Biochemist: The target is a PPC domain-containing protein from Halobacteria.

Target sequence: MEYREVNTTRKLLVRLRDGEELRAGIERAVDDAGADAGWFVGFGGLRNATLWFYDQEERRYDDRTFDEPLELTLCIGNVASVDGNTFAHTHVTVSDMRGNSVGGHLESAEAFVGEIYVELFEDAVERRSEATPVLETESWRSAAIDADPTAHEATGLTLNHTGSGDD

Starting nanobody, numbered sequentially like the target: EVQLVESGGGQVETGGSLRLSCQASGSIISNFGMAWFRQRPGKEREFVATISSVTGKTTYGSSVKGRFTISRDNAKSTVYLQMNSLKPEDTAVYYCYAKNPFGASWGQGTQVTVSS

The predicted pose of the binder on its target:
Amino acid sequence: MEYREVNTTRKLLVRLRDGEELRAGIERAVDDAGADAGWFVGFGGLRNATLWFYDQEERRYDDRTFDEPLELTLCIGNVASVDGNTFAHTHVTVSDMRGNSVGGHLESAEAFVGEIYVELFEDAVERRSEATPVLETESWRSAAIDADPTAHEATGLTLNHTGSGDD
Amino acid sequence: EVQLVESGGGQVETGGSLRLSCQASGSIISNFGMAWFRQRPGKEREFVATISSVTGKTTYGSSVKGRFTISRDNAKSTVYLQMNSLKPEDTAVYYCYAKNPFGASWGQGTQVTVSS
């Protein structure tokens, strides 16, 4: 397990309008705010959605398109930089008019309306473009290591007792 | 890294047709969801059409449904937008967009101008 401490600088309440693409709308809001990292949660209504599903046996993605009105009952994810581009890694749960629900990794969706709450991070988060499904950074910490000497050097005066001021 | 270059934009009269192309380089597009977006003067960038990554299912924005058709030729790493029955409100910069589960890339755009 690994973790990184993040600090929020600003929060956005984003309204997506009819005809906007769900992922692109979130990415645009973060870019317009002058940030490239954050976490979001929201809800709304969609005109259609295409979801990715990872097949763990075949080790590949499949997709499925729902070309019908849907309730967006959950939209959750994070925003990071991938090859210099803002990317919203997004998972959703959608429901049809009969109340049947399905969730997955968002490929695309046309919004009818969306209400998205975004917490913007102070520090940039970079996602590698390689075939890895998770965030990776050089500054991740293991949960088993509470006293990272580098982190203490960055934040305080007292904790660099390892003695190395170089490499 | 995928680089996308749009072409085929230009000026056309109301009721006319244009075909846009998006050439991908640096990667093959067979595993990418592909889309067209547009930005009309004074408006936000809006969804036009998608073709899904695996099943090839297409969806369209309500303002273009029935008039525009997205397609792709994976052998040529090219995505097309056939635009028929063009209206002045279709005047915009049209952008190609490629996405997979790990990231996305935008083209630089091509101008379409529909005169009345």

Structural biologist: Every structure and effect on binding here is computed from a predicted model, not measured.

Biochemist: What does S52R+S53T+N100H+S105D do?

Structural biologist: In the binder's CDR2, Ser52 hydrogen-bonds to target Asp63, and Ser53 to target Trp52, Asp63 and Glu107. Its CDR3 residues Asn100 and Ser105 only graze the surface. The combination is expected to hurt badly, and no reliable complex emerges. Arginine may crowd the CDR2 contacts, but any of the four could be responsible.

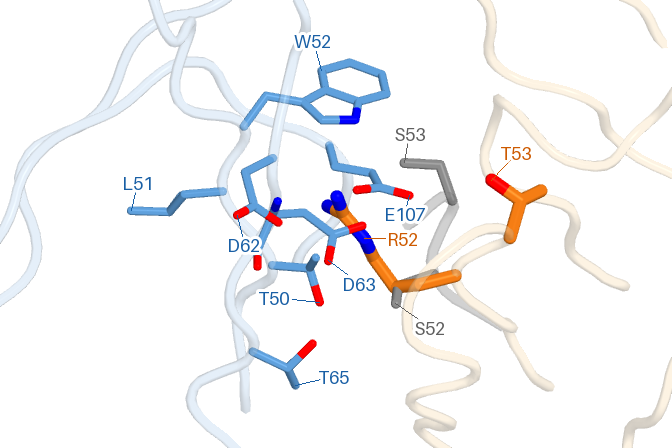
S52R and S53T overlaid on the earlier pose near target Trp52, Asp63 and Glu107, with old side chains gray, new ones orange and target residues blue. Here and below, any dashes link polar atoms that lie close in one sampled model; the text follows the consensus of the predictions, so the two can differ.

Biochemist: How about F32Y+S52A?

Structural biologist: Binder Phe32, in CDR1, has no lasting contact, while Ser52 bonds to target Asp63. This pair is expected to help, and it becomes the working design. Tyr32 still makes no stable contact, Ala52 brushes target Thr50, Asp63, Thr65 and Glu107, and binder Thr55 now packs against Asp63. The serine's hydrogen bond seems dispensable, though neither change can take the credit alone.

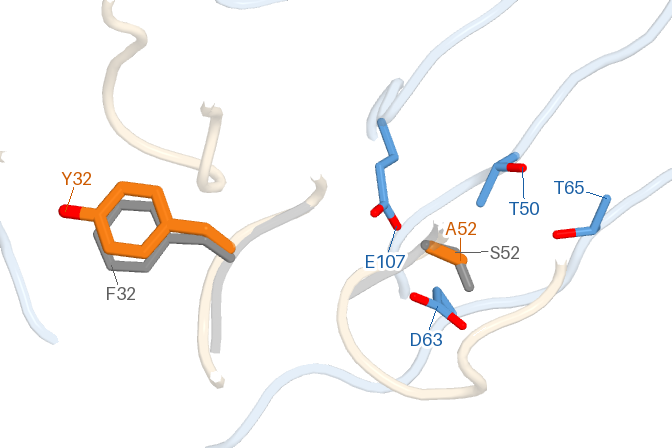
F32Y and S52A, with target Thr50, Asp63, Thr65 and Glu107.

Biochemist: And P101F, in CDR3?

Structural biologist: Binder Pro101 rests against target Trp52 and Tyr61, and its backbone bonds to target His105. Phenylalanine is expected to hurt severely, leaving the binder without a dependable placement. Proline's compact ring probably both fits this aromatic patch and holds the loop in shape.

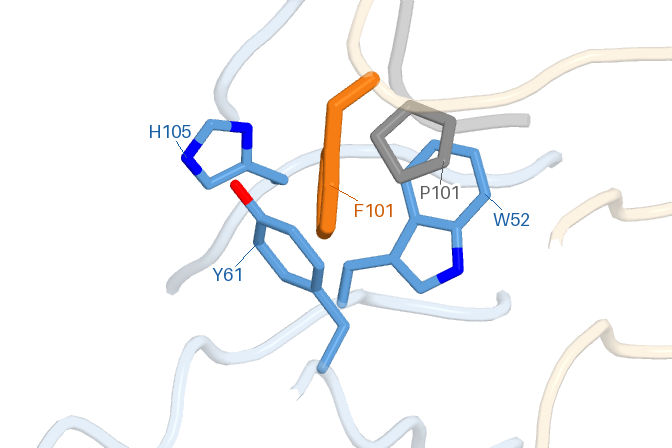
P101F beside target Trp52, Tyr61 and His105.

Biochemist: What happens with N31E?

Structural biologist: Binder Asn31, in CDR1, has no consistent partner on the target. The change is expected to make little difference and is not kept. Glutamate finds no partner either, so its charge presumably has little to act on.

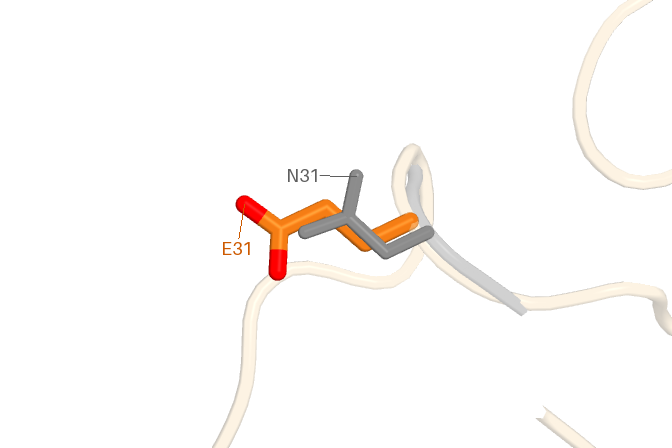
N31E, with no target residue close enough to draw.

Biochemist: What about S53A+V54L?

Structural biologist: Binder Ser53 bonds to target Trp52, Asp63 and Glu107, and Val54 lies against target Asp62 and Asp63, with a backbone bond to the latter. Together the changes are expected to hurt a great deal. Leu54 extends its packing to target Trp52 and Tyr61, but Ala53 retains only a backbone bond to Glu107. Extra packing may not repay the lost polar bonds, although leucine could itself be a poor fit.

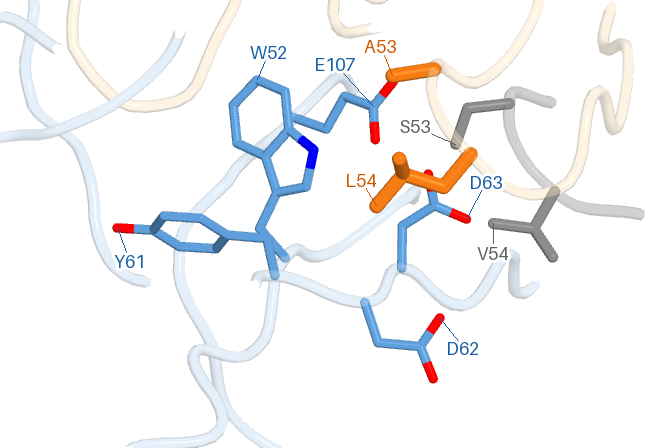
S53A and V54L among target Trp52, Tyr61, Asp62, Asp63 and Glu107.

Biochemist: And A52S+V54A?

Structural biologist: Binder Ala52 makes only light contact, and Val54 sits against target Asp62 and Asp63. Expect this to hurt considerably. Ser52 regains its bond to Asp63 and Ala54 keeps valine's partners, but framework Phe47 of the binder loses a backbone bond to target Gly19. The local contacts don't explain so large a drop.

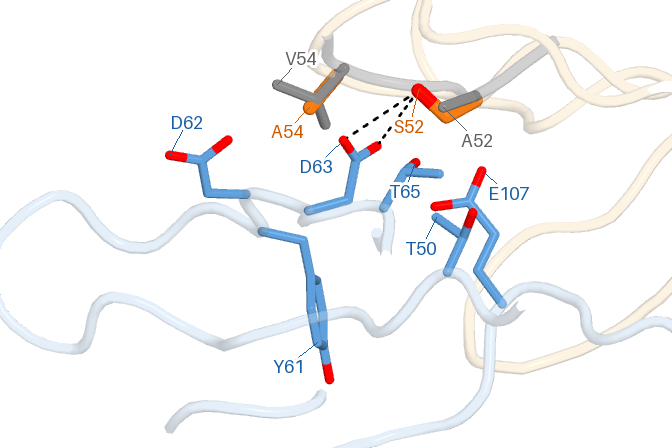
A52S and V54A near target Thr50, Asp62, Asp63 and Thr65.

Biochemist: How does S53G+K99R+F102L+S105T fare?

Structural biologist: Binder Ser53 makes its CDR2 hydrogen bonds. In CDR3, Lys99 lies along target Trp52, Glu107 and Ser108, Phe102 meets target Glu130, and Ser105 skims target Asn85. The set is expected to hurt. Gly53 keeps only backbone bonds, Leu102 shifts to target Glu138, and Thr105 still skims Asn85. Arg99 bonds to Glu107's backbone and Ser108, and binder Tyr97 to target Glu27, but Arg99 also approaches target Arg23. Repulsion there and the missing hydroxyl at 53 are both plausible costs.

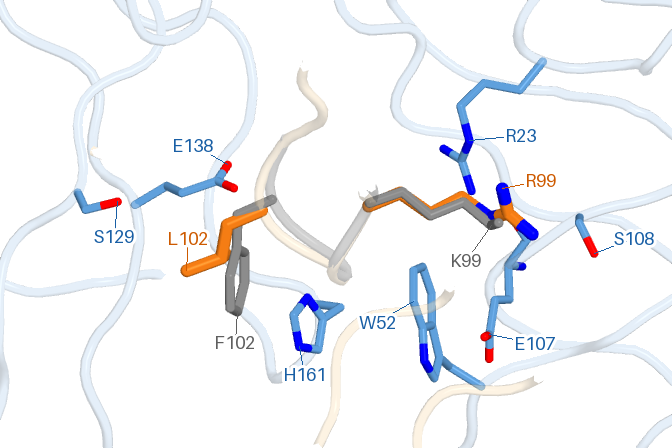
K99R and F102L, with target Arg23, Trp52, Glu107, Ser108 and Glu138.

Biochemist: What of V54A+K57R+K99Q+G103F?

Structural biologist: Binder Val54 contacts target Asp62 and Asp63, Lys57 leans on target Thr65, Lys99 on target Trp52, Glu107 and Ser108, and Gly103 lightly touches target Val82 and Phe87. These changes are expected to hurt greatly, with no credible binding arrangement. Replacing glycine with a large ring could distort CDR3, but the cause isn't isolated.

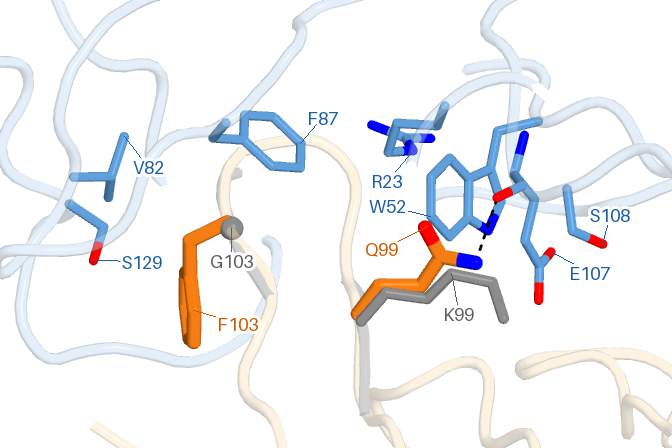
K99Q and G103F near target Trp52, Val82, Phe87 and Glu107.

Biochemist: And A52E+T55Y?

Structural biologist: Binder Ala52 sits close to target Asp63 and Glu107, while Thr55 bonds to Asp63 through both backbone and side chain. The pair is expected to hurt heavily, and the model cannot dock it with confidence. Glutamate would bring negative charge between two acids, and tyrosine probably cannot reproduce threonine's short-reach bond.

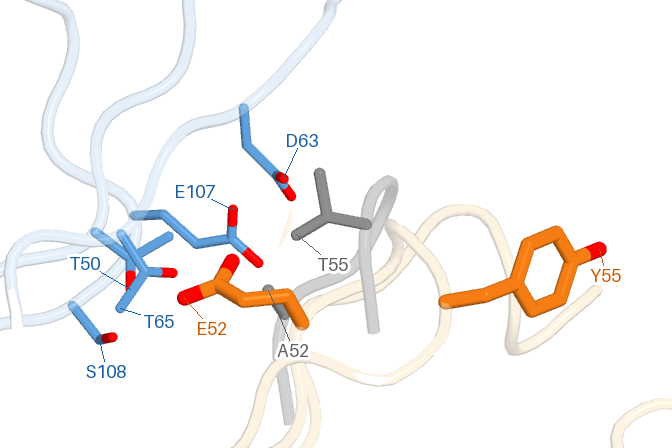
A52E and T55Y overlaid on the earlier pose beside target Asp63, Thr65 and Glu107.

Biochemist: What does G33Q do in CDR1?

Structural biologist: Binder Gly33 just brushes target Glu107. Glutamine is expected to hurt sharply, and the complex becomes uncertain. There may be no room for its side chain, or the loop may need glycine's backbone freedom.

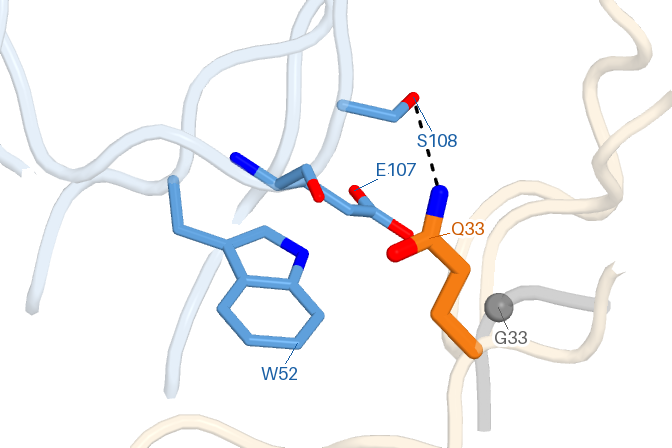
G33Q beside target Trp52, Glu107 and Ser108.

Biochemist: How about I28D+N31E+S53T+K99S?

Structural biologist: Binder Ile28 and Asn31 have no lasting contacts. Ser53 bonds to target Trp52, Asp63 and Glu107, and Lys99 packs along target Trp52, Glu107 and Ser108. This combination is expected to help, so all four enter the working design. Thr53 packs against Trp52 while keeping both backbone bonds and the side-chain bond to Glu107, and Ser99 bonds to Glu107's backbone. Asp28 remains free, and Glu31 grazes target Trp52 and Ala131. Threonine's methyl and the removal of a positive charge near target Arg23 may both contribute, but neither is isolated.

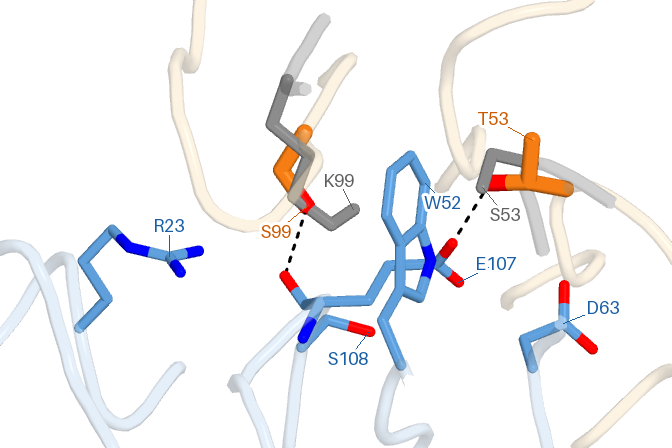
S53T and K99S, with target Arg23, Trp52, Asp63, Glu107 and Ser108.

Biochemist: What about T55Y by itself?

Structural biologist: Binder Thr55 holds target Asp63 with backbone and side-chain hydrogen bonds. Even alone, the change is expected to hurt badly. Tyr55 makes no stable contact, which suggests that a hydroxyl helps here only when held close to the backbone.

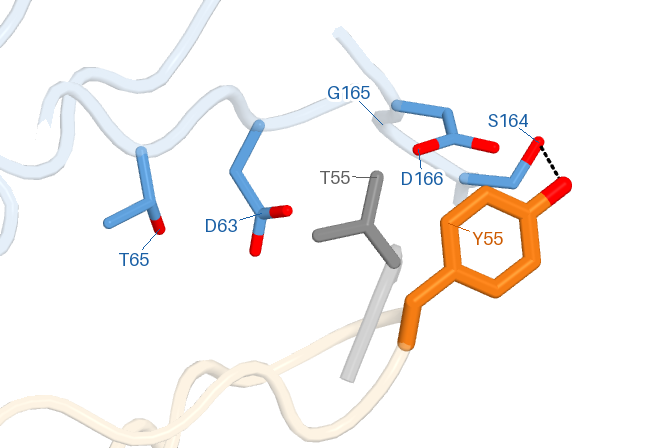
T55Y near target Asp63, Thr65 and Asp166.

Biochemist: And S99R?

Structural biologist: Binder Ser99 bonds to the backbone of target Glu107. Arginine is expected to hurt. It keeps that bond, adds one to target Ser108 and packs against target Trp52, but places its charge near target Arg23. Binder Glu1 and Trp106 also lose contact with target Asp83 and Ala24, respectively. Repulsion or bulk likely outweighs the additions.

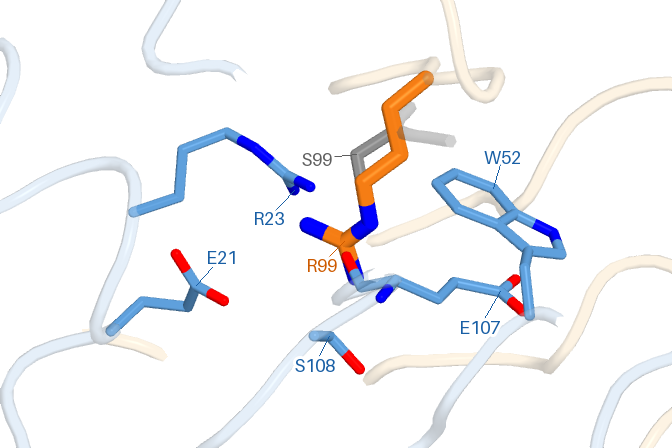
S99R among target Arg23, Trp52, Glu107 and Ser108.

Biochemist: What about S99N?

Structural biologist: This replaces the same serine, bonded to target Glu107, with an uncharged amide. It too is expected to hurt. Asn99 preserves the bond, and binder Phe102 gains contact with target Thr132, so the contacts offer no clear explanation. Charge cannot be the whole story at 99, and serine's small size may matter.

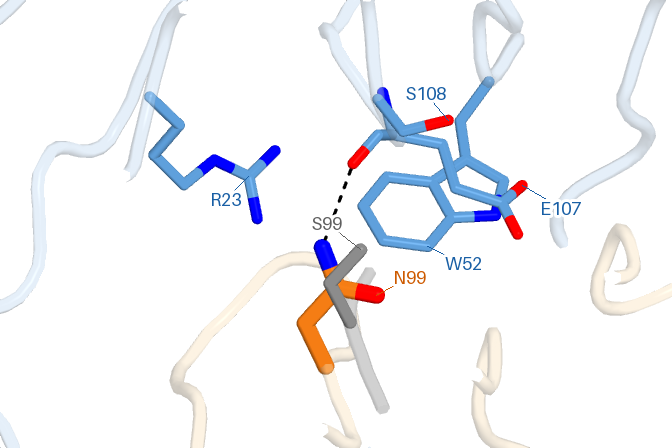
S99N with target Arg23, Trp52, Glu107 and Ser108.

Biochemist: How does T53L turn out?

Structural biologist: Binder Thr53 packs against target Trp52 and bonds to target Asp63 and Glu107. Leucine is expected to hurt. The backbone bonds survive, but the Trp52 packing and the side-chain bond to Glu107 go, as does binder Thr59's contact with target Asp67. As the alanine and glycine candidates also hint, this position seems to favor a small hydroxyl side chain.

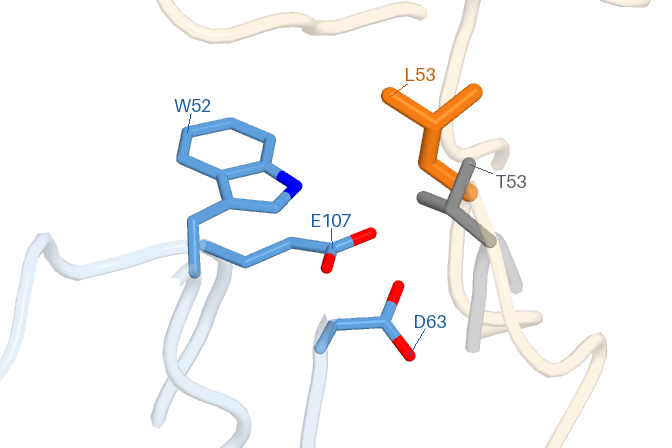
T53L beside target Trp52, Asp63 and Glu107.

Biochemist: And P101L?

Structural biologist: Binder Pro101 now nestles against target Trp52 and His105, with a backbone bond to target His89. The swap is expected to hurt severely, and no trustworthy complex forms in the model. With phenylalanine faring similarly, proline's shape and rigidity probably matter more than hydrophobicity.

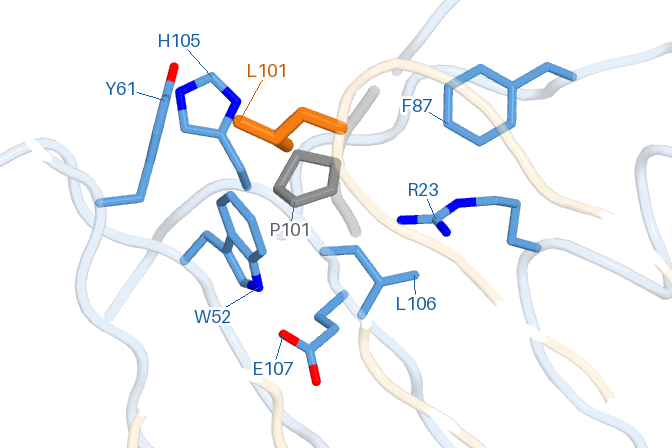
P101L near target Trp52, Tyr61, Phe87 and His105.

Biochemist: What does A52F+Y97S+S99V+N100A do?

Structural biologist: Binder Ala52 touches the target lightly, Tyr97 rests on target Glu21, Ser99 bonds to target Glu107, and Asn100 lies against target Trp52. Expect these changes to hurt greatly. Phe52 packs against target Thr50, Thr65 and Glu107, and binder Ser62 bonds to target Glu110, but binder Thr53 loses its bonds to Asp63 and Glu107. Ser97 loses contact, Val99 trades its bond for packing against Trp52, and Ala100 only grazes the surface. The new ring may wedge CDR2 away, though the CDR3 losses could matter as much.

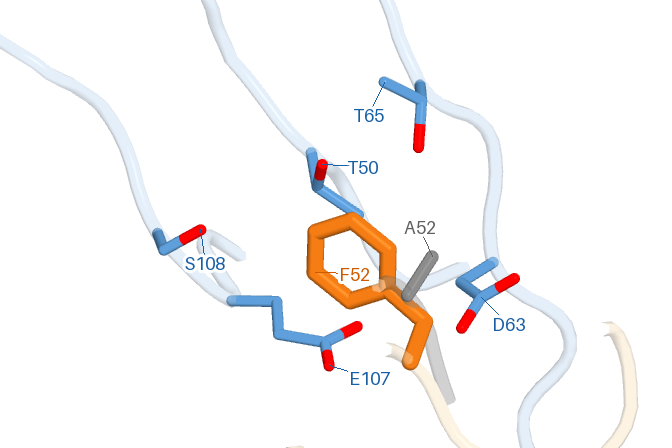
A52F among target Thr50, Asp63, Thr65 and Glu107.

Biochemist: And A104S?

Structural biologist: Binder Ala104, in CDR3, packs against target Phe87. Serine is expected to help and joins the working design. It only brushes target Arg23, Glu27 and Phe87, but binder Ser99 and the backbone of Asn100 now bond to Arg23, and Phe102 packs against target Trp52. Binder Glu44 loses a salt bridge to target Arg28, while Glu1 and Val54 lose some packing. The benefit seems indirect, perhaps from CDR3 settling differently.

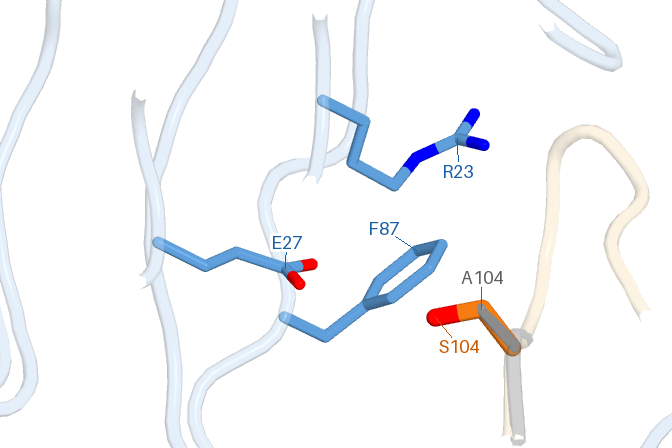
A104S beside target Arg23, Glu27 and Phe87.

Biochemist: Which design comes out best overall?

Structural biologist: The one carrying I28D+N31E+F32Y+S52A+S53T+K99S+A104S. It is predicted to bind far better than the starting nanobody, with a confidently modelled interface.

Final sequence: EVQLVESGGGQVETGGSLRLSCQASGSDISEYGMAWFRQRPGKEREFVATIATVTGKTTYGSSVKGRFTISRDNAKSTVYLQMNSLKPEDTAVYYCYASNPFGSSWGQGTQVTVSS

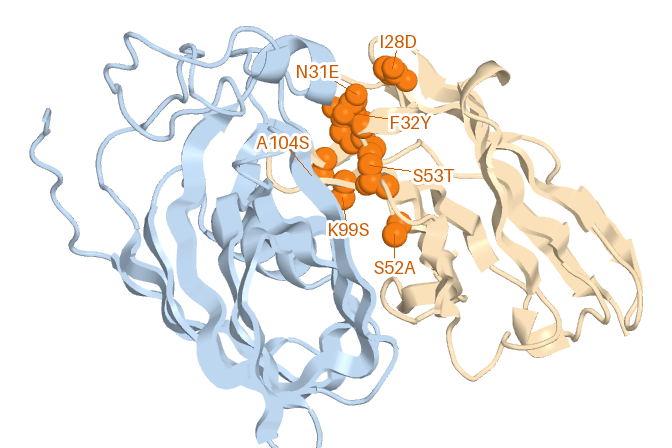
The whole final complex, with the target pale blue, the binder pale orange and side chains that differ from the start as orange spheres.

Biochemist: So what does this target want from a binder?

Structural biologist: The predictions favor short hydroxyl side chains facing its acids: binder Thr53 bonds to target Glu107 and Thr55 to Asp63, supported by backbone bonds from binder positions 53 to 55. In CDR3 they favor serine at 99, bridging target Arg23 and Glu107, serine at 104, and proline at 101, which joins Asn100 and Phe102 against target Trp52. Binder Phe37, Phe47 and Tyr97 extend the interface over target Glu21 and Glu110.

They also favor keeping binder Gly33 and a small residue at 52, and probably Val54. Avoid arginine or asparagine at 99, leucine at 53, tyrosine at 55 and larger hydrophobic replacements for Pro101. Added bulk that makes new contacts is repeatedly part of designs predicted to bind less well.